The site on this fungal STI1 domain-containing protein posed a mixed chemical problem. Leucines and isoleucines lay among glutamines and charged side chains, so a binder had to cover greasy surface while accommodating polar groups that are costly to strip of water. The starting point was a 67-residue minibinder with three helices. All the structures and binding effects here came from computation, and none was measured.

Target sequence: MAVHEAEKDADRCIELDSTFVRGYIRKAAVQLIKREFTEAIDTLKLAQEHDKDGKCSREIQQQLMKAYSAMNPTGNGESQEEVLKRAAQDPEVQRILSDPVMQQILQQMQADPKAAQEHLKNPQVAANIRKLMSAGIIRMA

Starting binder: MNFLKKLLKAAIKSGNIGLAAVLLYFLIKKAEQNGDDPEEIEEFKKLIEKYGKEYEKEYEKEKAKNS

Predicted starting complex, target first:
């Protein structure tokens, strides 16, 4: 699709929705190109939150799938052992796993994901869970 | 340290092999730093080998599903 045509579609979507949903989608697309996958997912969730009419829902889901798929090590050529070793040495992962509050939340999620759902409303907890997912430690079912 | 072991047991029980493997690497590092029981460290190393193989096996299954 020509850049001019894509820009016209974004302008129309923004015009019909005062929340600038297409602006978020474009930002996420740049973040994906730069391989900033966690940032792209955060941006796409903001787009989803502002897409009250669902007019951009298909494009948001396509970009989310692209981001999550790229976070899996299958695209990097690393063995799964190398992924897990790198994750275990990551200072942010170590901080998360050493936090007693996070340890308790993760334990609850292992036993009953639905019972832990209230904790995911906390933005910091959700960010920590996303970090563990991006590091390859846990996966979305 | 007890919370980490409890989380490890929960991850194994639920089939979260990736989480279990990372926790084992972390537990070994902590145990070596503290000079903990060598027998316990060896047990963790055996579990890493076991769950590392299981993690690769599950990864290949997910890859085949996506083919």
């Amino acid at each position: 699709m020509a850049v001019h045509e894509a820009e016209k579609d974004a302008d129309r979507c923004i015009e019909l929705d005062s929340t600038f949903v297409r602006g978020y989608i474009r930002k996420a697309a740049v973040q994906l190109i730069k391989r900033e996958f966690t940032e792209a997912i955060d941006t796409l969730k903001l787009a989803q939150e502002h897409d009250k009419d669902g007019k951009c829902s298909r494009e948001i889901q396509q970009q989310l799938m692209k981001a999550y798929s790229a976070m899996n090590p299958t695209g990097n050529g690393e063995s799964q052992e190398e992924v897990l070793k790198r994750a275990a040495q990551d200072p942010e992962v170590q901080r998360i796993l050493s936090d007693p509050v996070m340890q308790q939340i993760l334990q609850q999620m292992q036993a009953d994901p639905k019972a832990a759902q209230e904790h995911l409303k906390n933005p910091q907890v959700a960010a920590n869970i996303r970090k563990l997912m991006s590091a390859g430690i846990i996966r979305m079912a | 340290m007890n919370f980490l072991k409890k989380l490890l047991k929960a991850a194994i029980k639920s089939g979260n092999i990736g989480l279990a493997a990372v926790l084992l690497y972390f537990l070994i590092k902590k145990a070596e730093q503290n000079g903990d029981d060598p027998e316990e460290i060896e047990e963790f190393k055996k579990l890493i080998e076991k769950y590392g193989k299981e993690y690769e096996k599950e990864y290949e299954k997910e890859k085949a599903k996506n083919s």

Every change was made on the binder, and each design was built from and compared with the incumbent, the best design up to that point.

## Design 1: A11Q+Y25F+Y55H

A11 on helix 1 grazed target Q110, and Y25 on helix 2 lay against target L84, K85 and A88. Y55 on helix 3 touched target Q80 and L84 and hydrogen-bonded to R139 and the G136 backbone. With these changes, the complex was predicted to form less readily. No reliable pose emerged. Removing both tyrosine hydroxyls may have hurt, but the changes could not be separated.

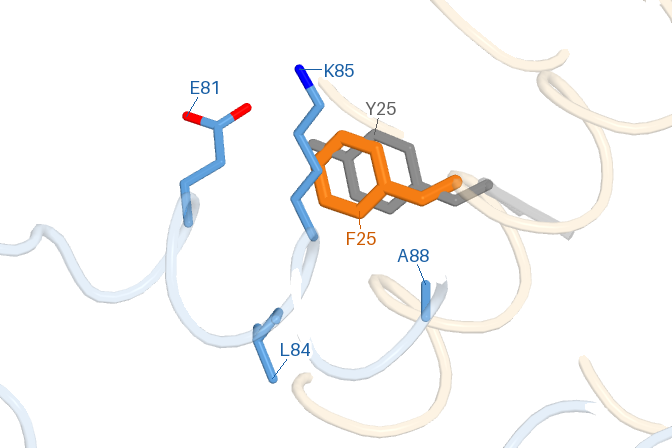
Y25F beside target E81, L84, K85 and A88, with the old side chain gray, the new one orange and target residues blue. Here and below, any dashes link polar atoms that lie close in one sampled model; the discussion ignores those that don't recur across predictions.

## Design 2: L4M+G18S+A21V

L4 on helix 1 rested on target Q103. On helix 2, G18 barely reached target L84 and I137, and A21 only brushed L84. On this prediction, the changes made binding stronger, and the design became the incumbent. S18 packed against target L84 and I137 and hydrogen-bonded to the I137 backbone, V21 settled onto L84, and M4 made only glancing contacts. The slightly larger helix 2 side chains probably filled spare room.

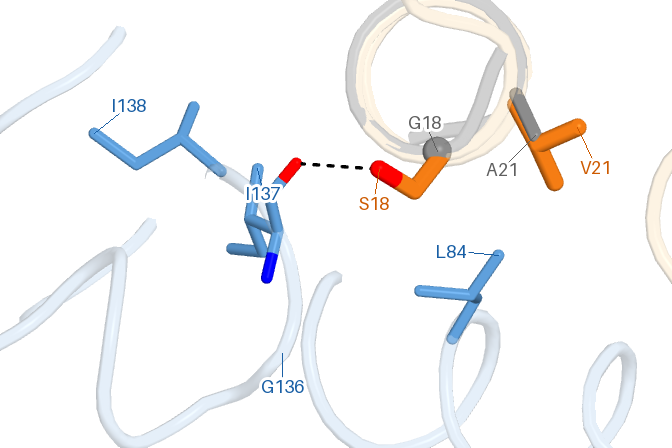
G18S and A21V beside target L84, G136, I137 and I138.

## Design 3: V22Y+G52N+E56T

V22 sat against target L84, A88 and I137. On helix 3, G52 grazed target E81, and E56 packed on target Q80 and hydrogen-bonded to its backbone. Given these changes, the variant was expected to fall far short of the incumbent. Its pose was too uncertain to read, though tyrosine may have been too bulky for the hydrophobic spot valine occupied.

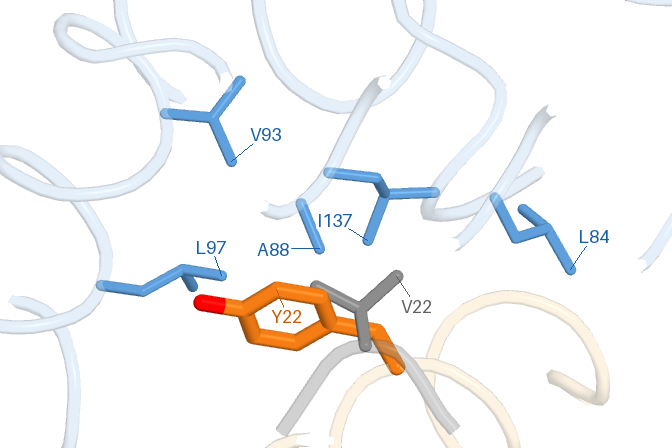
V22Y among target L84, A88, V93, L97 and I137.

## Design 4: A11E+Y25K

A11 had little contact with target Q110, while Y25 now hydrogen-bonded to target E81 and lay over K85 and A88. The altered binder was predicted to form its complex much less readily, and it had no dependable pose. Lysine might have paired with target E81, but it also gave up a flat ring and put positive charge near target K85. The new glutamate could have contributed too.

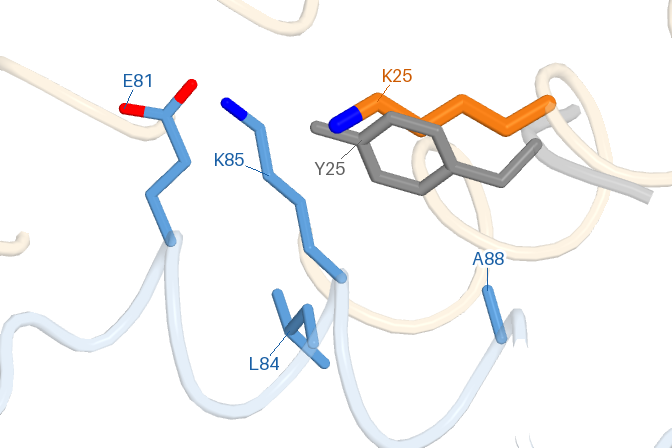
Y25K beside target E81, L84, K85 and A88.

## Design 5: F3V+L7M+G52L

F3 skimmed target Q103 and Q104, L7 packed against target L106 and Q107, and G52 hardly met target E81. In the prediction, these changes left binding about the same, so the incumbent stayed. V3 and M7 both reached target Q103, M7 kept the leucine's contacts, and L52 touched target E81. Binder S18 lost its hydrogen bond, however, so gains and losses may have cancelled.

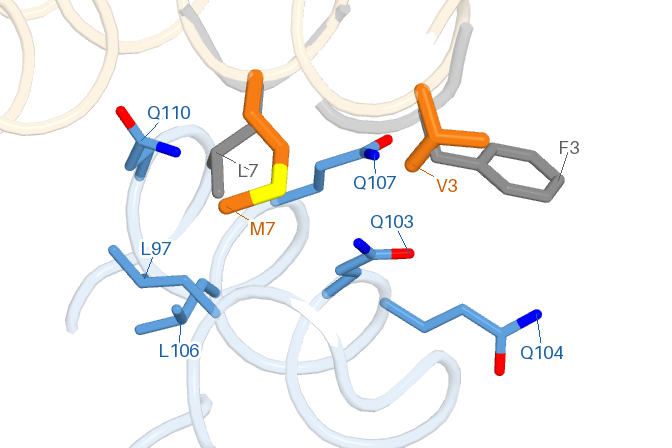
L7M and F3V near target L97, Q103, Q104, L106, Q107 and Q110.

## Design 6: G52R

G52 had only marginal contact with target E81. With arginine there, the variant was expected to roughly equal the incumbent, and it was not kept. R52 packed against target E81 without forming a salt bridge, while binder S18 and E56 lost their hydrogen bonds to the target backbone. Simply placing an opposite charge nearby apparently bought nothing overall.

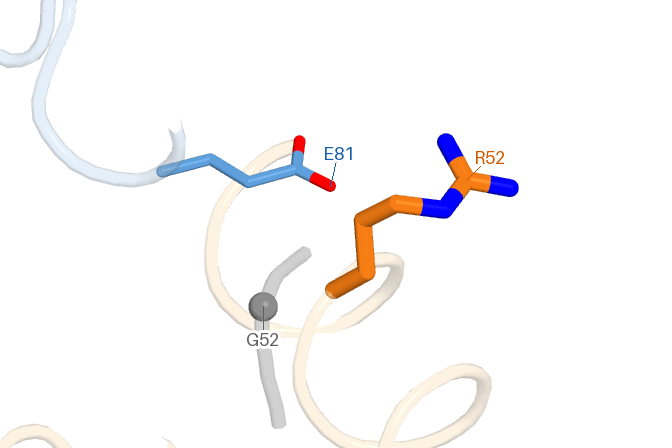
G52R beside target E81.

## Design 7: Y25I+E56Y+Y59Q

Y25 hydrogen-bonded to target E81 and covered K85 and A88. E56 and Y59 both leaned on target Q80, with E56 also bonded to its backbone. After these changes, the complex was predicted to form less readily. The pose was unresolved, so I could only suspect the loss of the ring and hydroxyl at 25, the reworked contact around target Q80, or both.

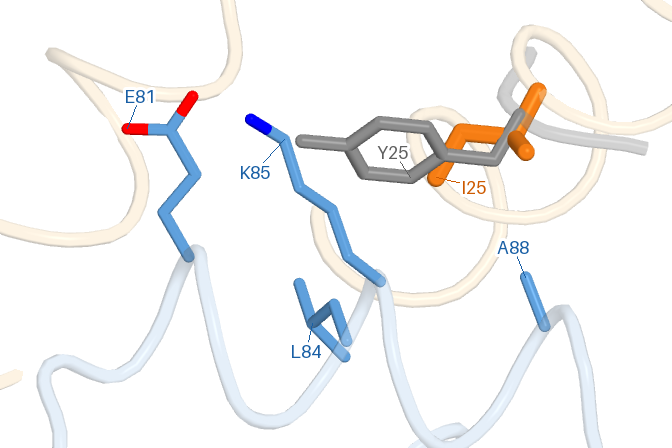
Y25I beside target E81, L84, K85 and A88.

## Design 8: V21S

V21 packed against target L84. On this prediction, serine made binding weaker. No trustworthy pose came out, but as a lone change it was informative. Serine is smaller, more polar and poorer at covering a leucine, which suggested that position 21 needed a nonpolar side chain.

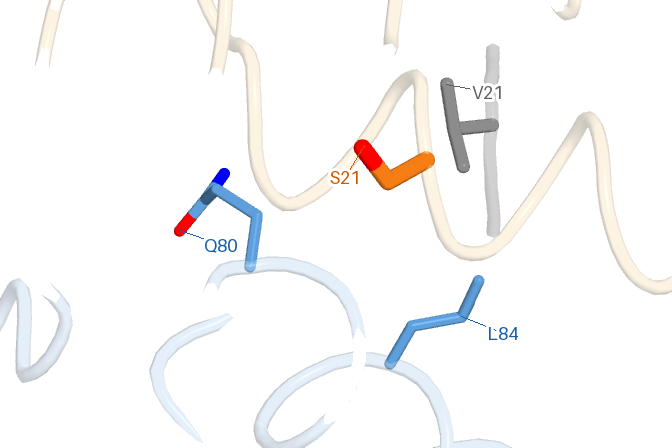
V21S near target Q80 and L84.

## Design 9: N16D+Y25D+F26V

N16, in the loop after helix 1, hydrogen-bonded to target Q110. Y25 engaged target E81, K85 and A88, and F26 lay on target Q94 and L97. Given these changes, the variant was expected to bind far less well than the incumbent. There was no credible pose. Plausibly, D25 repelled target E81, and removing two adjacent rings left helix 2 with too little packing surface.

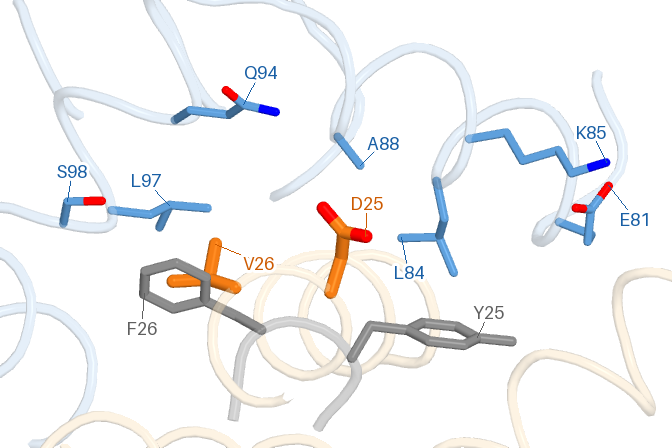
F26V and Y25D near target E81, L84, K85, A88, Q94, L97 and S98.

## Design 10: F3G+S14H

F3 scarcely touched target Q103 and Q104, and S14 hydrogen-bonded to target Q110. With this pair, the complex was predicted to form more readily, giving a new incumbent. H14 bonded to the backbone of target Q110 and packed on Q110 and A111, while the G3 backbone bonded to target Q107. Histidine likely offered more surface while remaining polar, though shedding a little-used phenylalanine may also have helped.

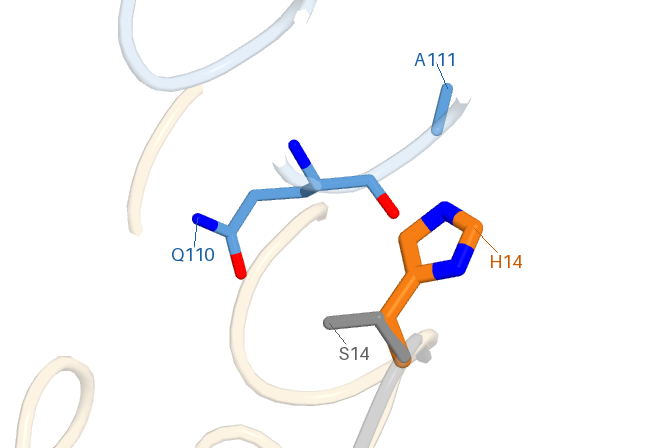
S14H beside target Q110 and A111.

## Design 11: A10T+F26I+K30R

A10 rested on target Q110 and F26 on target Q94, L97 and S98, while K30 on helix 2 had no steady partner. As modelled, the changes strengthened binding, and all were carried forward. T10 hydrogen-bonded to target Q107, I26 packed on target A88, Q94 and L97, and R30 hydrogen-bonded to target S98. Isoleucine may have fitted the nonpolar patch better, with arginine's longer reach serving its polar edge.

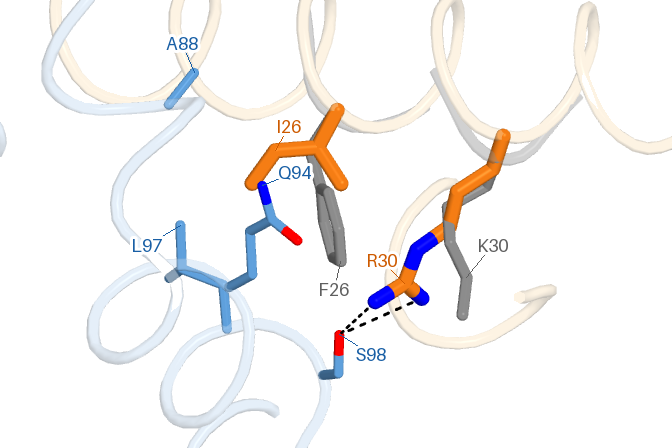
F26I and K30R near target A88, Q94, L97 and S98.

## Design 12: M4V+N16M+Y25N

M4 lay on target S98, N16 hydrogen-bonded to target Q110, and Y25 spanned target E81, K85 and A88. So changed, the variant was expected to fall short of the incumbent. V4 barely reached the target, M16 packed on target Q110 and I138 without a hydrogen bond, and N25 kept only target A88. Binder K6 and T10 also lost their bonds to target Q107. The added nonpolar contact at 16 apparently could not repay these losses.

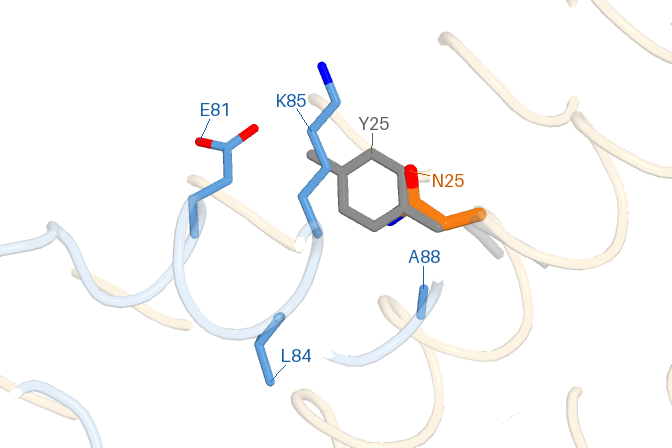
Y25N beside target E81, L84, K85 and A88.

## Design 13: G52A+N66H+S67N

G52 grazed target E81, and the C-terminal N66 and S67 had no steady contacts. With these changes, the complex was predicted to form about as readily, and the incumbent stood. A52 touched target E81, H66 brushed target Q61, and N67 stayed free. These positions seemed too peripheral to matter much.

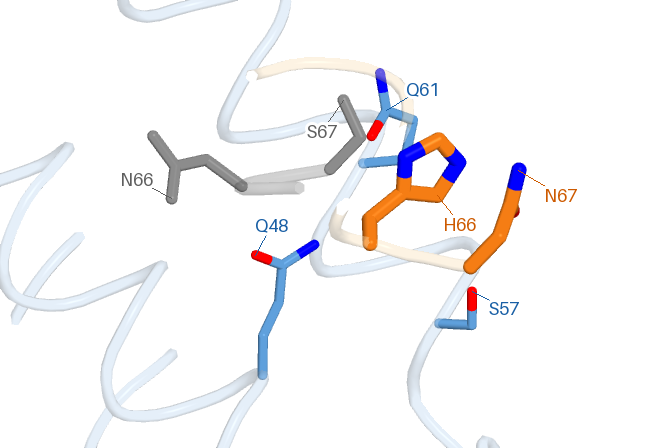
N66H and S67N near target Q48, S57 and Q61, with the old binder laid onto the new pose.

## Design 14: M1S

M1, at the N-terminus, had no steady contact with the target. On this prediction, serine made binding stronger, and the design took over as incumbent. S1 made no steady contact either, so the contacts did not explain the gain.

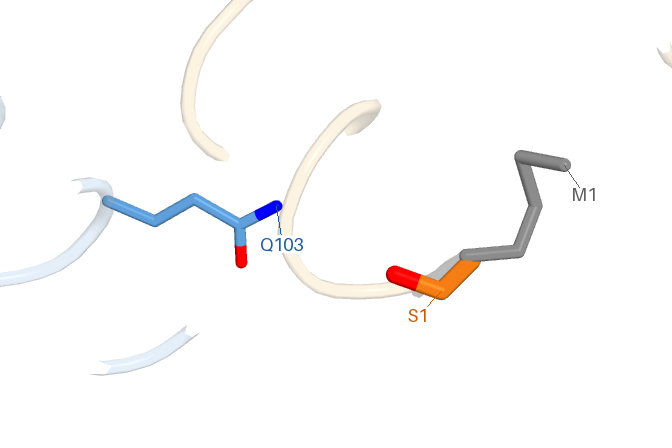
M1S with target Q103.

## Design 15: T10A

T10 hydrogen-bonded to target Q107 and packed on Q107 and Q110. Given the return to alanine, the variant was expected to about match the incumbent, which kept its threonine. A10 only skimmed the two glutamines, and binder K6 lost its backbone bond to target Q107. Those bonds therefore looked dispensable, hinting that design 11 owed more to its helix 2 changes.

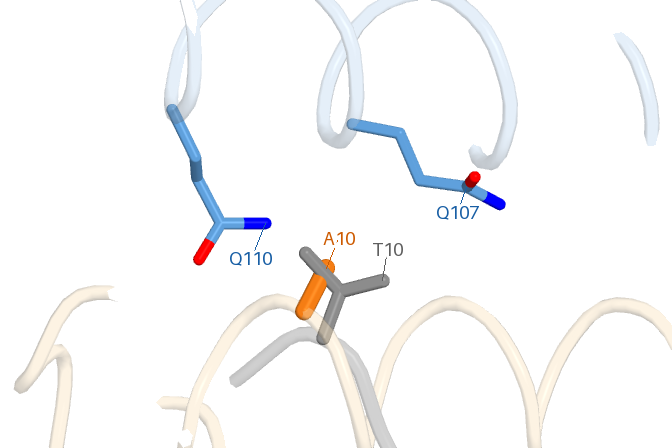
T10A beside target Q107 and Q110.

## Design 16: A11G+L19G

A11 just reached target Q110. L19 on helix 2 packed on target L97, I137 and I138 and made a backbone-to-backbone hydrogen bond with I137. With both glycines, the complex was predicted to form less readily. G19 kept that bond but lost all the packing, and the G11 backbone bonded to target Q110. Uncovering the hydrophobic patch was the likely cost, although glycines also tend to destabilize helices.

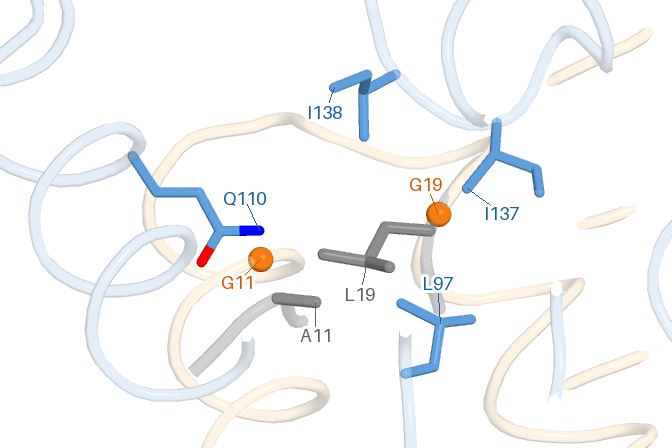
L19G and A11G near target L97, Q110, I137 and I138.

## Design 17: G3D+L23F+E62K

G3 lay at the fringe of target Q103, L23 on helix 2 packed on target L97, and E62 on helix 3 formed a salt bridge with target R139. In the prediction, these changes made binding much weaker. D3 remained marginal and K62 lost steady contact. F23 still met target L97, but binder L19 no longer did. Reversing the charge opposite an arginine was the clearest suspect, with crowding by phenylalanine another possibility.

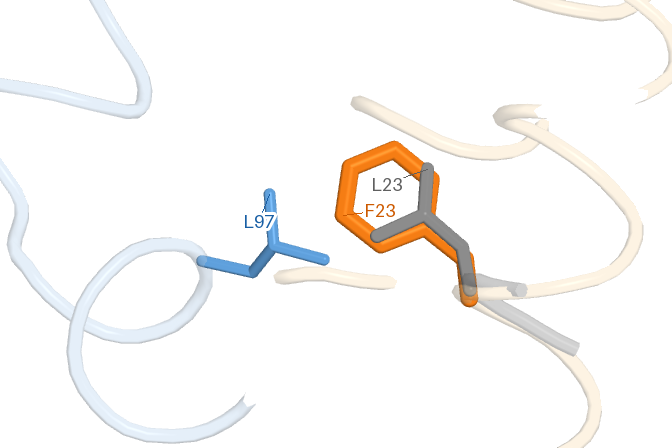
L23F beside target L97.

## Design 18: I48L+E58Q+K63F

All three positions were on helix 3, where I48 grazed target E81, and E58 and K63 had no steady partners. Given these changes, the variant was expected to surpass the incumbent, and it replaced it. F63 packed on target M65, while L48 and Q58 engaged the target no more than their predecessors. Binder E56 gained a hydrogen bond to target S79, though binder L19 and I26 slipped off target L97. An aromatic ring suits methionine, so that contact may have supplied the gain, but it was not tested alone.

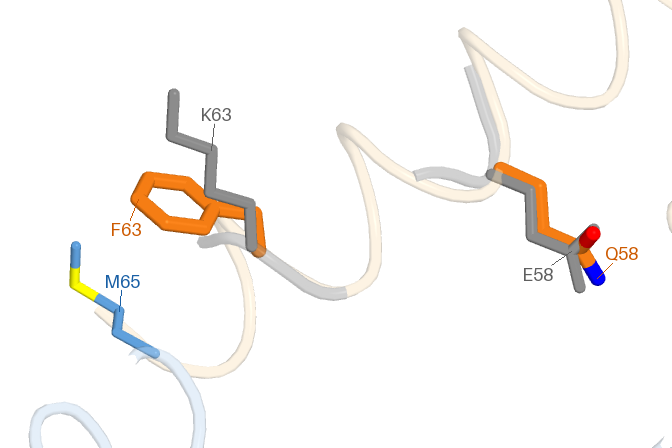
K63F and E58Q with target M65, with the old binder laid onto the new pose.

## Design 19: L7K+Y59E+F63W

L7 packed on target Q103, L106 and Q107, Y59 on target Q80, and F63 on target M65. After these changes, the complex was predicted to form far less readily. K7 lost target L106, W63 had no steady contact, and several binder hydrogen bonds to target Q107 and Q110 disappeared. E59 kept target Q80 and gained a salt bridge with R139, which apparently could not offset the lost hydrophobic packing.

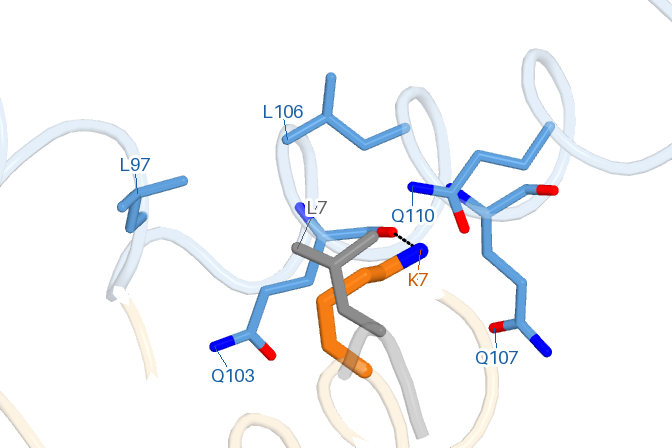
L7K near target L97, Q103, L106, Q107 and Q110.

## What the predictions favored

The best overall was design 18, which had a confidently modelled interface and was predicted to bind far better than the start. It carried M1S+F3G+L4M+A10T+S14H+G18S+A21V+F26I+K30R+I48L+E58Q+K63F.

Final binder: SNGMKKLLKTAIKHGNISLAVVLLYILIKRAEQNGDDPEEIEEFKKLLEKYGKEYEKQYEKEFAKNS

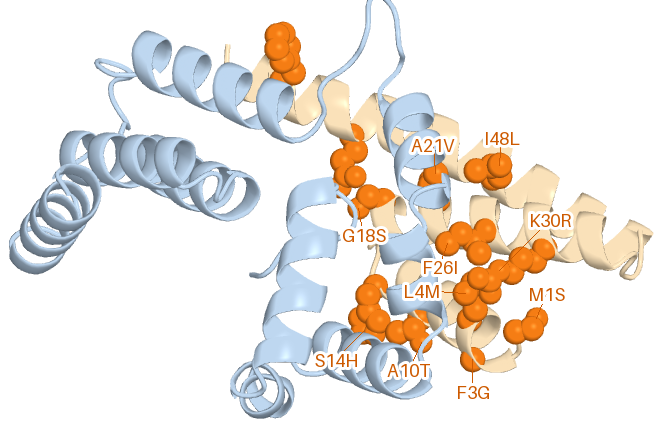
The final complex, with the target pale blue, the binder pale orange and side chains that differ from the start as orange spheres.

The predictions favored a closely fitted, mostly aliphatic helix 2. Binder S18, L19, V21, V22, L23 and I26 together covered target L84, A88, L97, I137 and I138, with S18 and L19 also bonding to the I137 backbone. The case for a nonpolar residue at 21 was the cleanest, since most other preferences rested on grouped changes. Tyrosine looked best at 25, offering a ring for target K85 and a hydroxyl for E81. Every design that replaced it fared worse, though always alongside other changes.

On helix 1, the predictions favored leucine or methionine at 7 against target L106, and polar H14 and neighboring loop residue N16 against target Q110. R30 at the far end of the helix 2 contact suited target S98. On helix 3, they favored keeping Y55, E56 and Y59 around target Q80, an acid at 62 facing target R139, and phenylalanine at 63 on target M65. Position 52 and the last two residues offered little, and alanine served about as well as threonine at 10.

The predictions argued against large aromatics at 22 or 23, glycine at 19, serine at 21, charge at 7 or 25, and lysine at 62. More generally, they did not favor giving up hydrophobic packing to gain a hydrogen bond or salt bridge.